Q: The target is a histidine kinase from Gammaproteobacteria, possibly just one domain of it: MLMEFAPVGIFCTDAYGRNSCINKKGVDMTGLTAAEAKGKGWIKAVHPDDRKKIITQWHEILDNHQTFKSQLRFLHRDGTIIWVAAEIVAQPTPDGKIMGYVGILTDISETNKGKWERGN

The starting design is a 64-residue minibinder: MSIKEMAKEIIKLLAELAAKNPEVYRKAREDFEKLIREFQNSGDEKEVLRYMLSMLRNFLKKLQ

Modelled complex:
């Protein structure tokens, strides 16, 4: 018998990207505790070289009100790198402002999309 | 329906709810966040997501 639930991280943020909610699978991908990931704490789990890209992409999401997909690395305290695909959906009010974001994380560490590591 | 597909549908319905009625959205999102945070340790993630789908569809139906 093979359990079919693929690990899926689920998270919520406010309009400024501050985490309000993340499920256990998402927390495990970050290598943080839920308390550490809350608010802006999750940013520290993002690989330093990816942080500026993520912030730039965040601003683009605010301008476009679209489903957004990105790939990024989480860097655990022990040096482990977890590659994730993030899919993020804006939660717009009727006047077009964004109330926040909800998204999913998929672990892609074993996918052939890991070509980033070859660039070293 | 896979867990990933259910999660994507829930997120879509939350966005639809936000666009139609922010007050109801806020309550639904609070419930969603509570369930995601507190019901993490069971092998029943699929069942929790099915419950959330049903709840969101009922909210949207009532707004008609």
């Amino acid at each position: 018998m093979l359990m079919e639930f693929a690990p899926v991280g689920i998270f919520c943020t406010d309009a400024y990207g501050r985490n309000s909610c993340i499920n256990k699978k998402g927390v495990d991908m970050t290598g943080l505790t839920a308390a550490e990931a809350k608010g802006k704490g999750w940013i520290k789990a993002v690989h330093p070289d990816d942080r500026k890209k993520i912030i730039t992409q965040w601003h683009e999401i605010l301008d476009n009100h679209q489903t957004f997909k990105s790939q990024l690395r989480f860097l655990h305290r022990d040096g482990t790198i977890i590659w994730v695909a993030a899919e993020i959906v804006a939660q717009p009010t009727p006047d077009g402002k964004i109330m926040g974001y909800v998204g999913i994380l998929t672990d892609i560490s074993e996918t052939n999309k890991g070509k980033w590591e070859r660039g070293n | 329906m896979s867990i990933k597909e259910m999660a994507k549908e829930i997120i879509k319905l939350l966005a639809e709810l936000a666009a139609k009625n922010p007050e109801v959205y806020r309550k639904a999102r609070e419930d969603f966040e509570k369930l995601i945070r507190e019901f993490q340790n069971s092998g029943d993630e699929k069942e929790v997501l099915r419950y959330m789908l049903s709840m969101l569809r009922n909210f949207l139906k009532k707004l008609q």

Where do they meet?

A: The structures and effects on binding here are all computed predictions, plausible guesses rather than measurements. The binder lays its first two helices across the target's β-strands. Helix 1 covers target Val8, Ile10, Val89, Val102 and Ile104, and passes Glu87 and Gln91. Helix 2 runs from the target loop at Thr93 and Pro94, over Met99 and Cys12, to Cys21 and Asn23.

Q: The starting design is our running best. My claim is that its Leu14Val variant is predicted to bind better. Agree or disagree?

A: Disagree; it is predicted to bind far worse. Binder Leu14 only grazes target Gln91 and Val102, yet the variant cannot be placed reliably. Valine is shorter and less suited to helices, so it may undermine helix 1 itself.

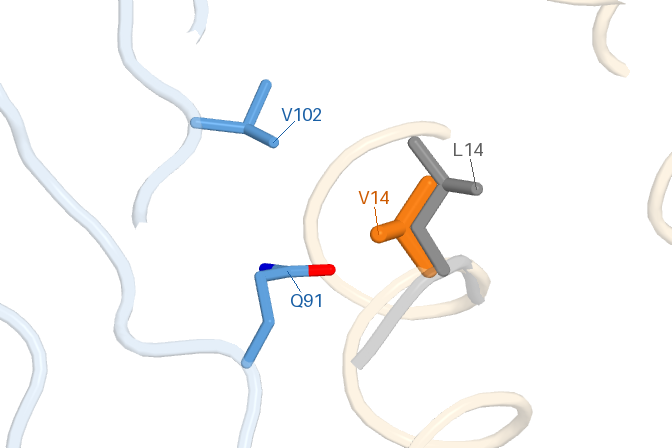
Leu14Val laid onto the earlier pose near target Gln91 and Val102, with the old side chain gray, the new one orange and target residues blue. In every panel, a dashed line is a polar contact in that particular model; a bond that most other predictions lack is treated as absent in the text.

Q: Would you expect Pro22Ile/Ile36Gln to destabilise the complex?

A: Yes, it is likely to be greatly destabilised, and no dependable pose emerges. Binder Pro22 rests against target Thr93 and Pro94, while binder Ile36 covers target Ile10, Cys21 and Asn23. Polar glutamine may suit that partly greasy patch poorly, but either mutation could be responsible.

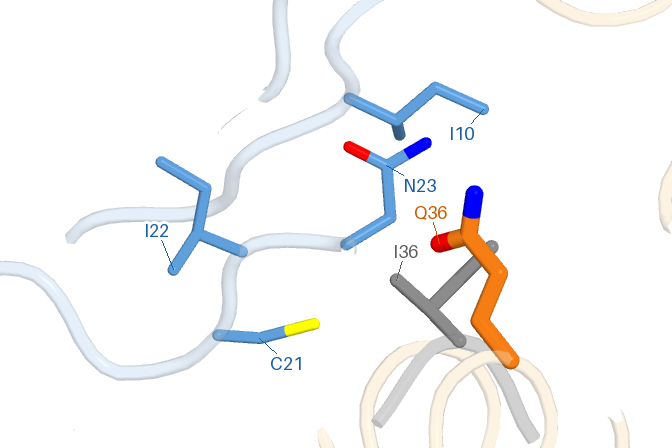
Ile36Gln laid onto the earlier pose, with target Ile10, Cys21, Ile22 and Asn23.

Q: Would Lys8Leu/Leu14Ile change the predicted binding?

A: Yes, it is modelled as much weaker, with the binder's position uncertain. Binder Lys8 forms a salt bridge with target Glu87 and leans on Ile104. Leucine cannot keep that charge pairing, though another β-branched residue at binder position 14 may also hurt.

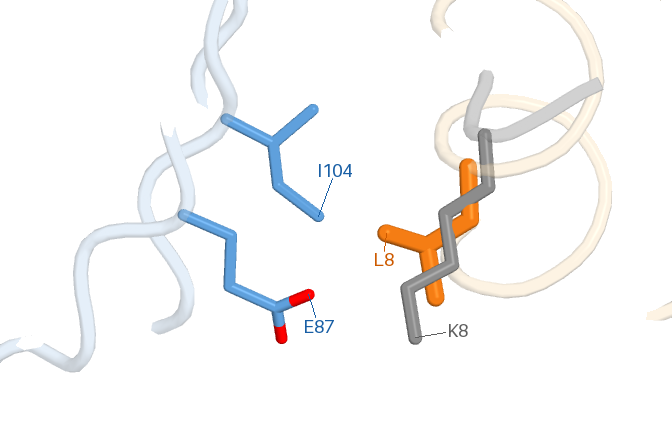
Lys8Leu with target Glu87 and Ile104.

Q: Compare Ala18Leu with the running best: which is expected to bind more tightly?

A: The running best, by a wide predicted margin. Binder Ala18 sits against target Gln91, and the variant finds no convincing placement. Presumably a space that fits a methyl group is too tight for leucine.

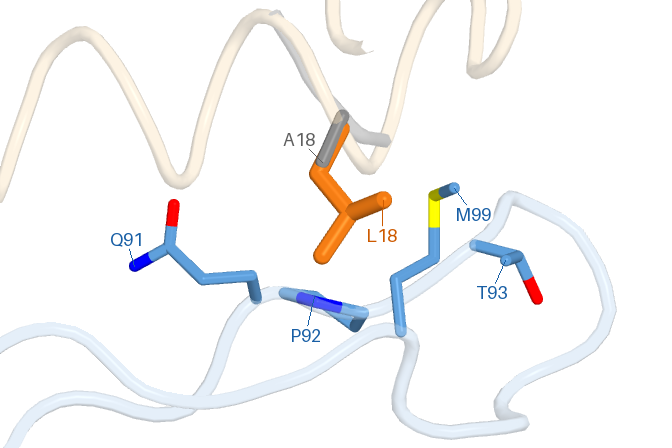
Ala18Leu laid onto the earlier pose, with target Gln91, Pro92, Thr93 and Met99.

Q: Is Phe32Tyr/Gln40Phe predicted to be a stronger or weaker binder?

A: Weaker, as modelled. Binder Tyr32 covers target Ile10 and Cys12 as phenylalanine does, while binder loop residue 40 shifts from target Lys24 to Asn23. A hydroxyl may be costly to bury on that nonpolar patch, but this round doesn't separate the mutations.

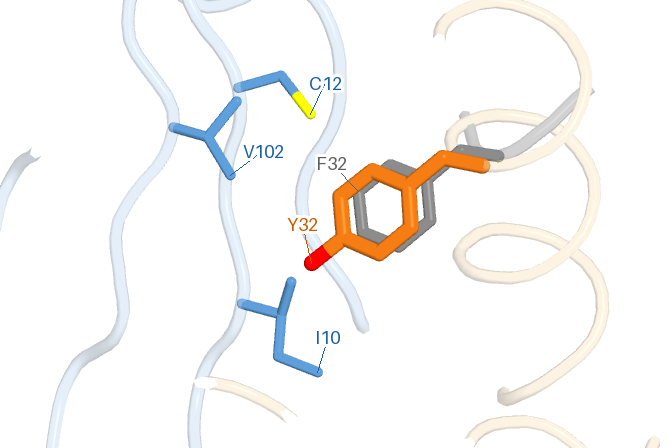
Phe32Tyr with target Ile10, Cys12 and Val102.

Q: Is computed binding worse or better with Lys4Leu/Lys8Arg?

A: Better, by prediction, so this becomes the running best. Where binder Lys4 touches target Ile104, Leu4 meets target Val8 and Thr106. Binder Arg8 keeps the salt bridge to target Glu87 and the contact with Ile104, which binder Ala7 now also reaches. Leucine plausibly suits the uncharged strand surface while arginine preserves the charge pairing, but neither can take the credit alone.

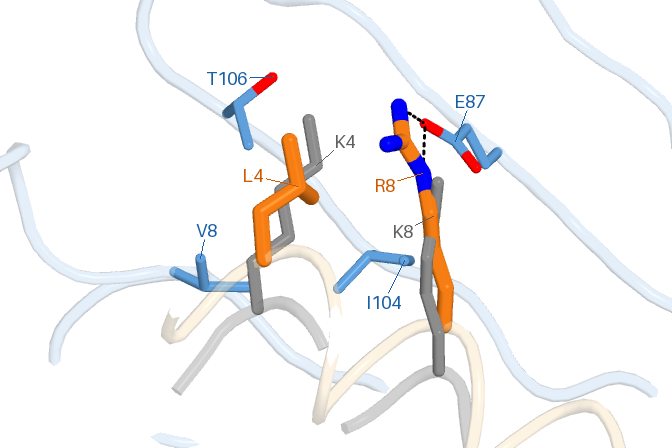
Lys4Leu/Lys8Arg with target Val8, Glu87, Ile104 and Thr106.

Q: With those carried forward, I claim Tyr25Leu improves predicted binding. Do you agree?

A: No; it is expected to bind far worse. Binder Tyr25, on helix 2, spans target Gln91 and Met99, whereas leucine reaches only Gln91. New contacts form elsewhere, including a hydrogen bond from binder Arg29 to target Gln91, but binder Leu4, Arg8 and Ile11 lose target Val8, Ile104 and Val102, respectively. The aromatic ring may help seat the whole binder.

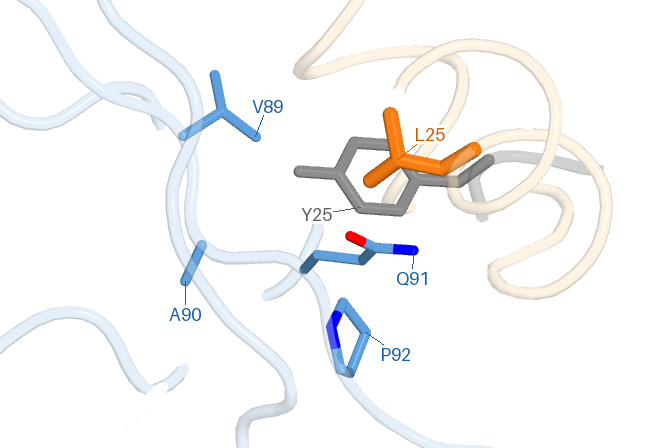
Tyr25Leu with the old binder laid onto the new pose, beside target Val89, Ala90, Gln91 and Pro92.

Q: Would you expect Arg29Leu to make the complex less stable?

A: Yes, the prediction is much less stable, with no trustworthy arrangement. Binder Arg29 lies against target Cys12 and hydrogen-bonds to the backbone of Thr13. Leucine's side chain cannot make that bond, which may be an anchor for helix 2.

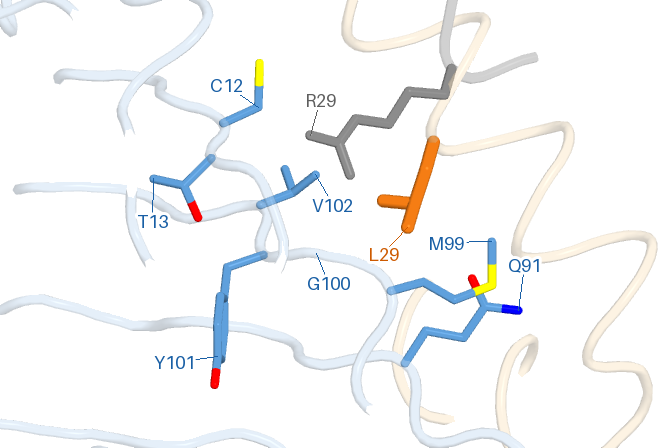
Arg29Leu with target residues including Cys12, Thr13 and Met99.

Q: Would Leu4Asn/Ile36Val be expected to bind any differently from the running best?

A: Yes, more weakly in the prediction. Binder Asn4 hydrogen-bonds to target Thr106 but gives up Val8, and the shorter binder Val36 keeps target Cys21, Ile22 and Asn23 but loses Ile10. Binder Ile11 and Arg29 also lose some packing. The new bond may not repay the lost hydrophobic contact.

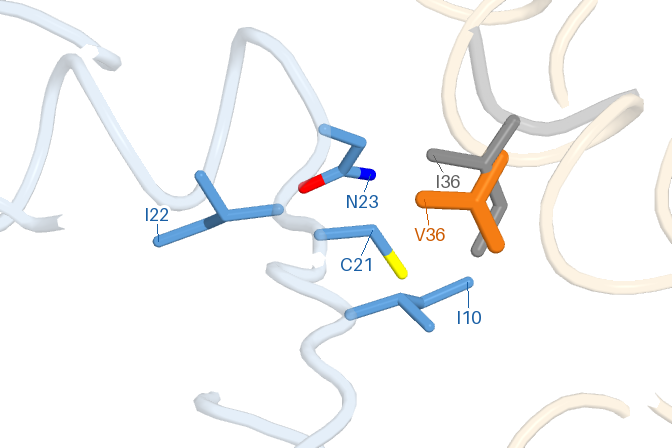
Ile36Val with target Ile10, Cys21, Ile22 and Asn23.

Q: Which is modelled as binding more tightly, Ala18Thr/Pro22Met or the running best?

A: The running best is predicted to be far tighter. Binder Thr18 adds a hydrogen bond to target Gln91 and touches Pro92, and binder Met22 extends to target Met99. However, binder Ala15 loses its backbone hydrogen bond to target Gln91, and binder Arg8 leaves target Ile104. Either larger side chain may disturb the seating of helix 1.

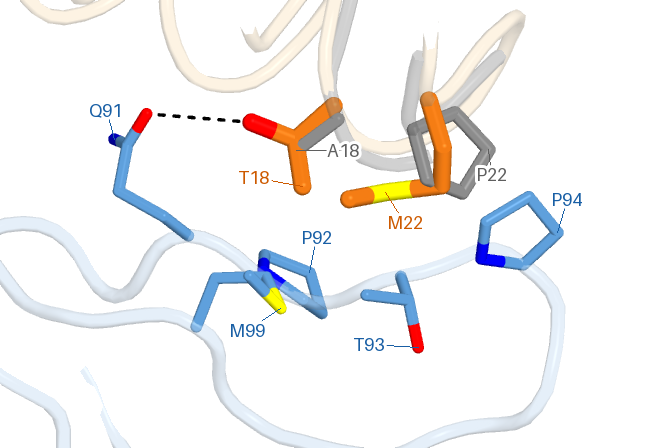
Ala18Thr/Pro22Met with target Gln91, Pro92, Thr93, Pro94 and Met99.

Q: Should we expect Ala7Phe to be a stronger or weaker binder?

A: It is predicted to be weaker. Binder Ala7 touches target Ile104, while the ring reaches target Val8 and Ile10 instead. Binder Leu4 picks up target Ile104, but binder Ile3, Ile11 and Ile36 each lose some contact. The ring seems to gain its place at other residues' expense.

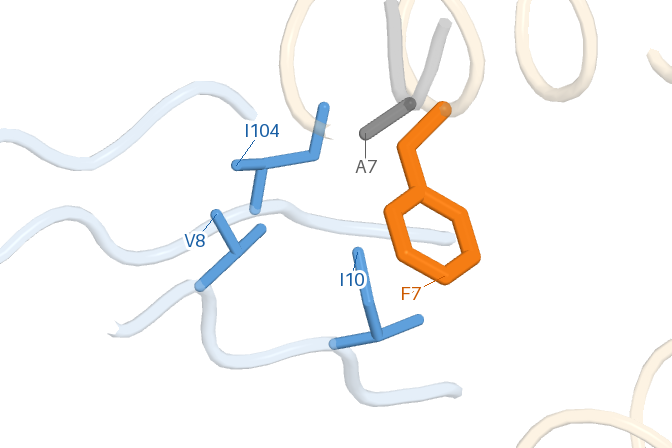
Ala7Phe with target Val8, Ile10 and Ile104.

Q: Is predicted binding worse or better with Ala18Ile?

A: Far worse, as computed. Isoleucine reaches beyond target Gln91 to Pro92, Thr93 and Met99, but the hydrogen bonds from the backbone of binder Ala15 and Ala19 to target Gln91 and Pro92 disappear. Its bulk probably props the helix away, so touching more of the target need not mean a better fit.

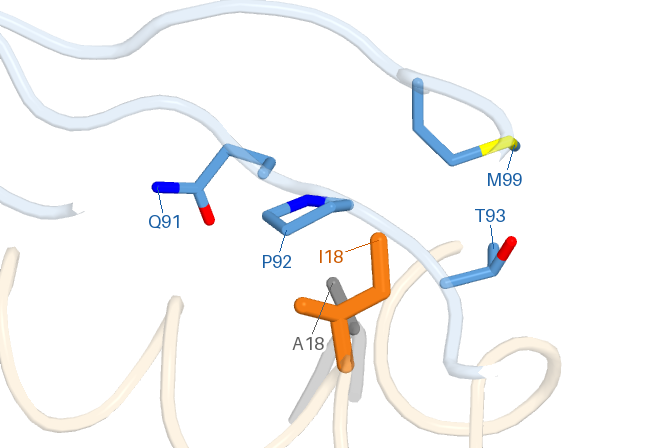
Ala18Ile with target Gln91, Pro92, Thr93 and Met99.

Q: Suppose I claim Ile11Trp is a better predicted binder than the running best. Agree or disagree?

A: Disagree; it is modelled as far worse, and where it sits is unclear. Binder Ile11 nestles among target Val89, Val102, Gly103 and Ile104. Tryptophan is hydrophobic too, but probably too large for that space.

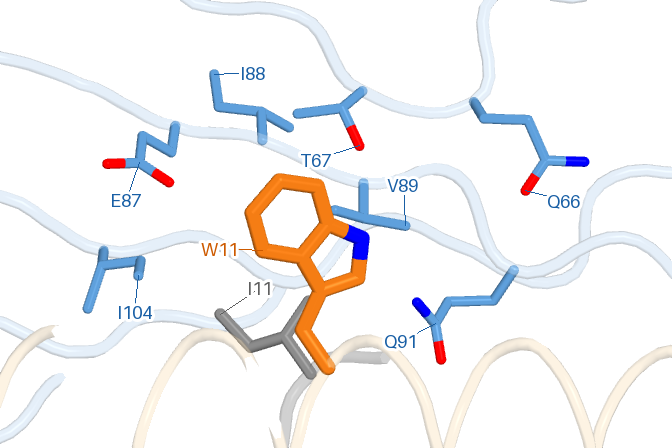
Ile11Trp laid onto the earlier pose, with target residues including Glu87, Val89 and Ile104.

Q: Do you expect Ala18Met/Glu33Gln to destabilise the complex?

A: Yes, the predicted loss is large. Binder Gln33 keeps glutamate's contacts with target Cys12 and Cys21 and its hydrogen bond to Ser20. Binder Met18 spreads onto target Pro92, Thr93 and Met99, while binder Pro22 and Tyr25 lose Thr93 and Met99, respectively. Crowding is again plausible, though removing the charge could also matter.

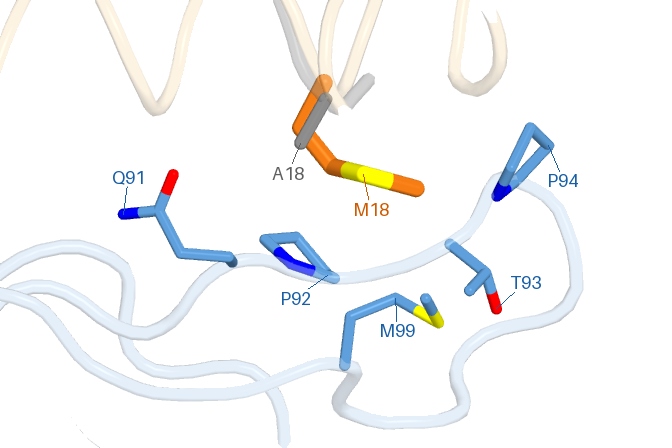
Ala18Met with target Gln91, Pro92, Thr93, Pro94 and Met99.

Q: Would Ala7Met/Ala18Ser make any difference to modelled binding?

A: Yes, it is expected to weaken. Binder Met7 adds target Ile10 to the Ile104 contact, and binder Ser18 keeps target Gln91 while hydrogen-bonding to the backbone of Pro92. Binder Pro22 loses target Thr93, but the contacts don't clearly explain the decline.

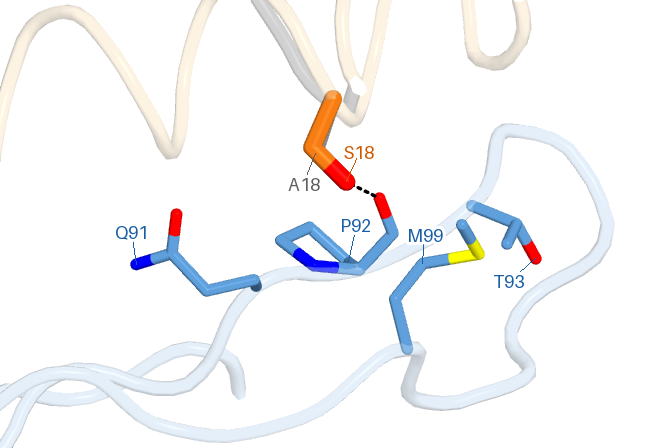
Ala18Ser with target Gln91, Pro92, Thr93 and Met99.

Q: Between Ala7Asp/Gln40Lys and the running best, which is predicted to hold more tightly?

A: The prediction strongly favors the running best, and leaves the variant's placement unresolved. Aspartate puts a charge beside hydrophobic target Ile104. Lysine replaces binder Gln40, which in the running best hydrogen-bonds to the backbone of target Ile22 and Lys24. Burying the charge or disrupting those bonds could be the cause.

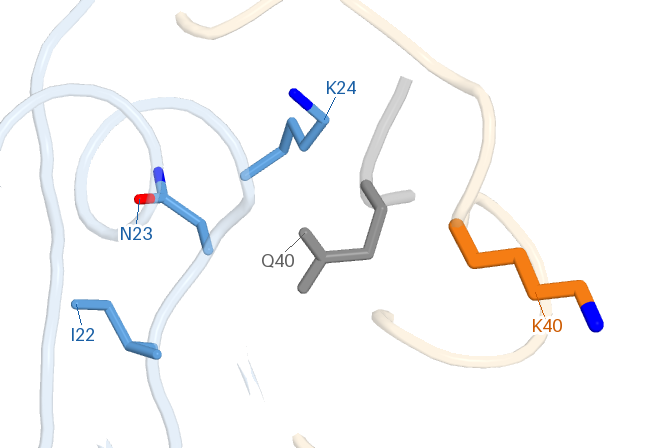
Gln40Lys laid onto the earlier pose, with target Ile22, Asn23 and Lys24.

Q: Is Ile11Leu computed to be a stronger or weaker binder?

A: Stronger, by prediction, and it becomes the running best. Binder Leu11 meets the same target residues as isoleucine, Val89, Val102, Gly103 and Ile104, so the contacts don't explain the gain. Leucine may fit a little more snugly at the same size, or favor the helix more.

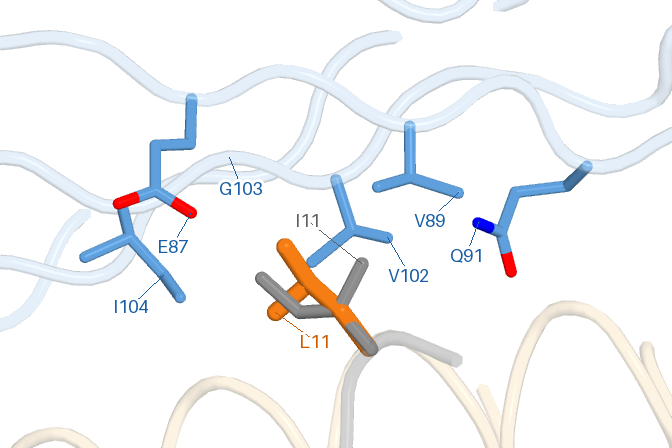
Ile11Leu with target residues including Val89, Val102, Gly103 and Ile104.

Q: Which design is best overall?

A: Lys4Leu/Lys8Arg/Ile11Leu, which has a confidently modelled interface and is predicted to bind far better than the start. Its sequence is: MSILEMAREILKLLAELAAKNPEVYRKAREDFEKLIREFQNSGDEKEVLRYMLSMLRNFLKKLQ

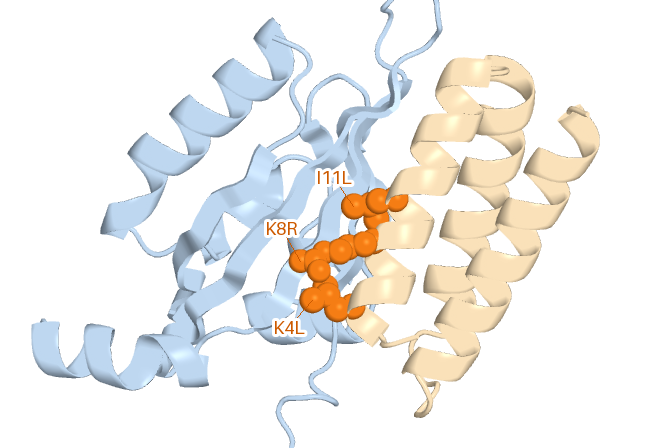
The final complex, with the target pale blue, the binder pale orange and the Lys4Leu/Lys8Arg/Ile11Leu side chains as orange spheres.

Q: What does this target want from a binder?

A: On helix 1, the predictions favor medium-sized hydrophobic side chains against the target's strands, most clearly leucine at position 11. They also favor leucine at 4 together with arginine at 8, opposite target Glu87. Binder Leu14 is worth keeping despite its light contact. Alanine is favored at 7 and especially at 18, where a small residue appears to let the binder's backbone hydrogen-bond to target Gln91 and Pro92.

On helix 2, they favor aromatic Tyr25 across target Gln91 and Met99, and a long hydrogen-bond donor, Arg29, reaching the backbone of target Thr13. The binder's nonpolar Pro22, Phe32 and Ile36 and its hydrogen-bonding Glu33 and loop Gln40 also look worth retaining, though that evidence comes only from paired mutations.

The predictions argue against added bulk at binder positions 7, 11 and 18, against polar or charged groups over the target's hydrophobic patches, and against extra side-chain contact that costs backbone hydrogen bonds.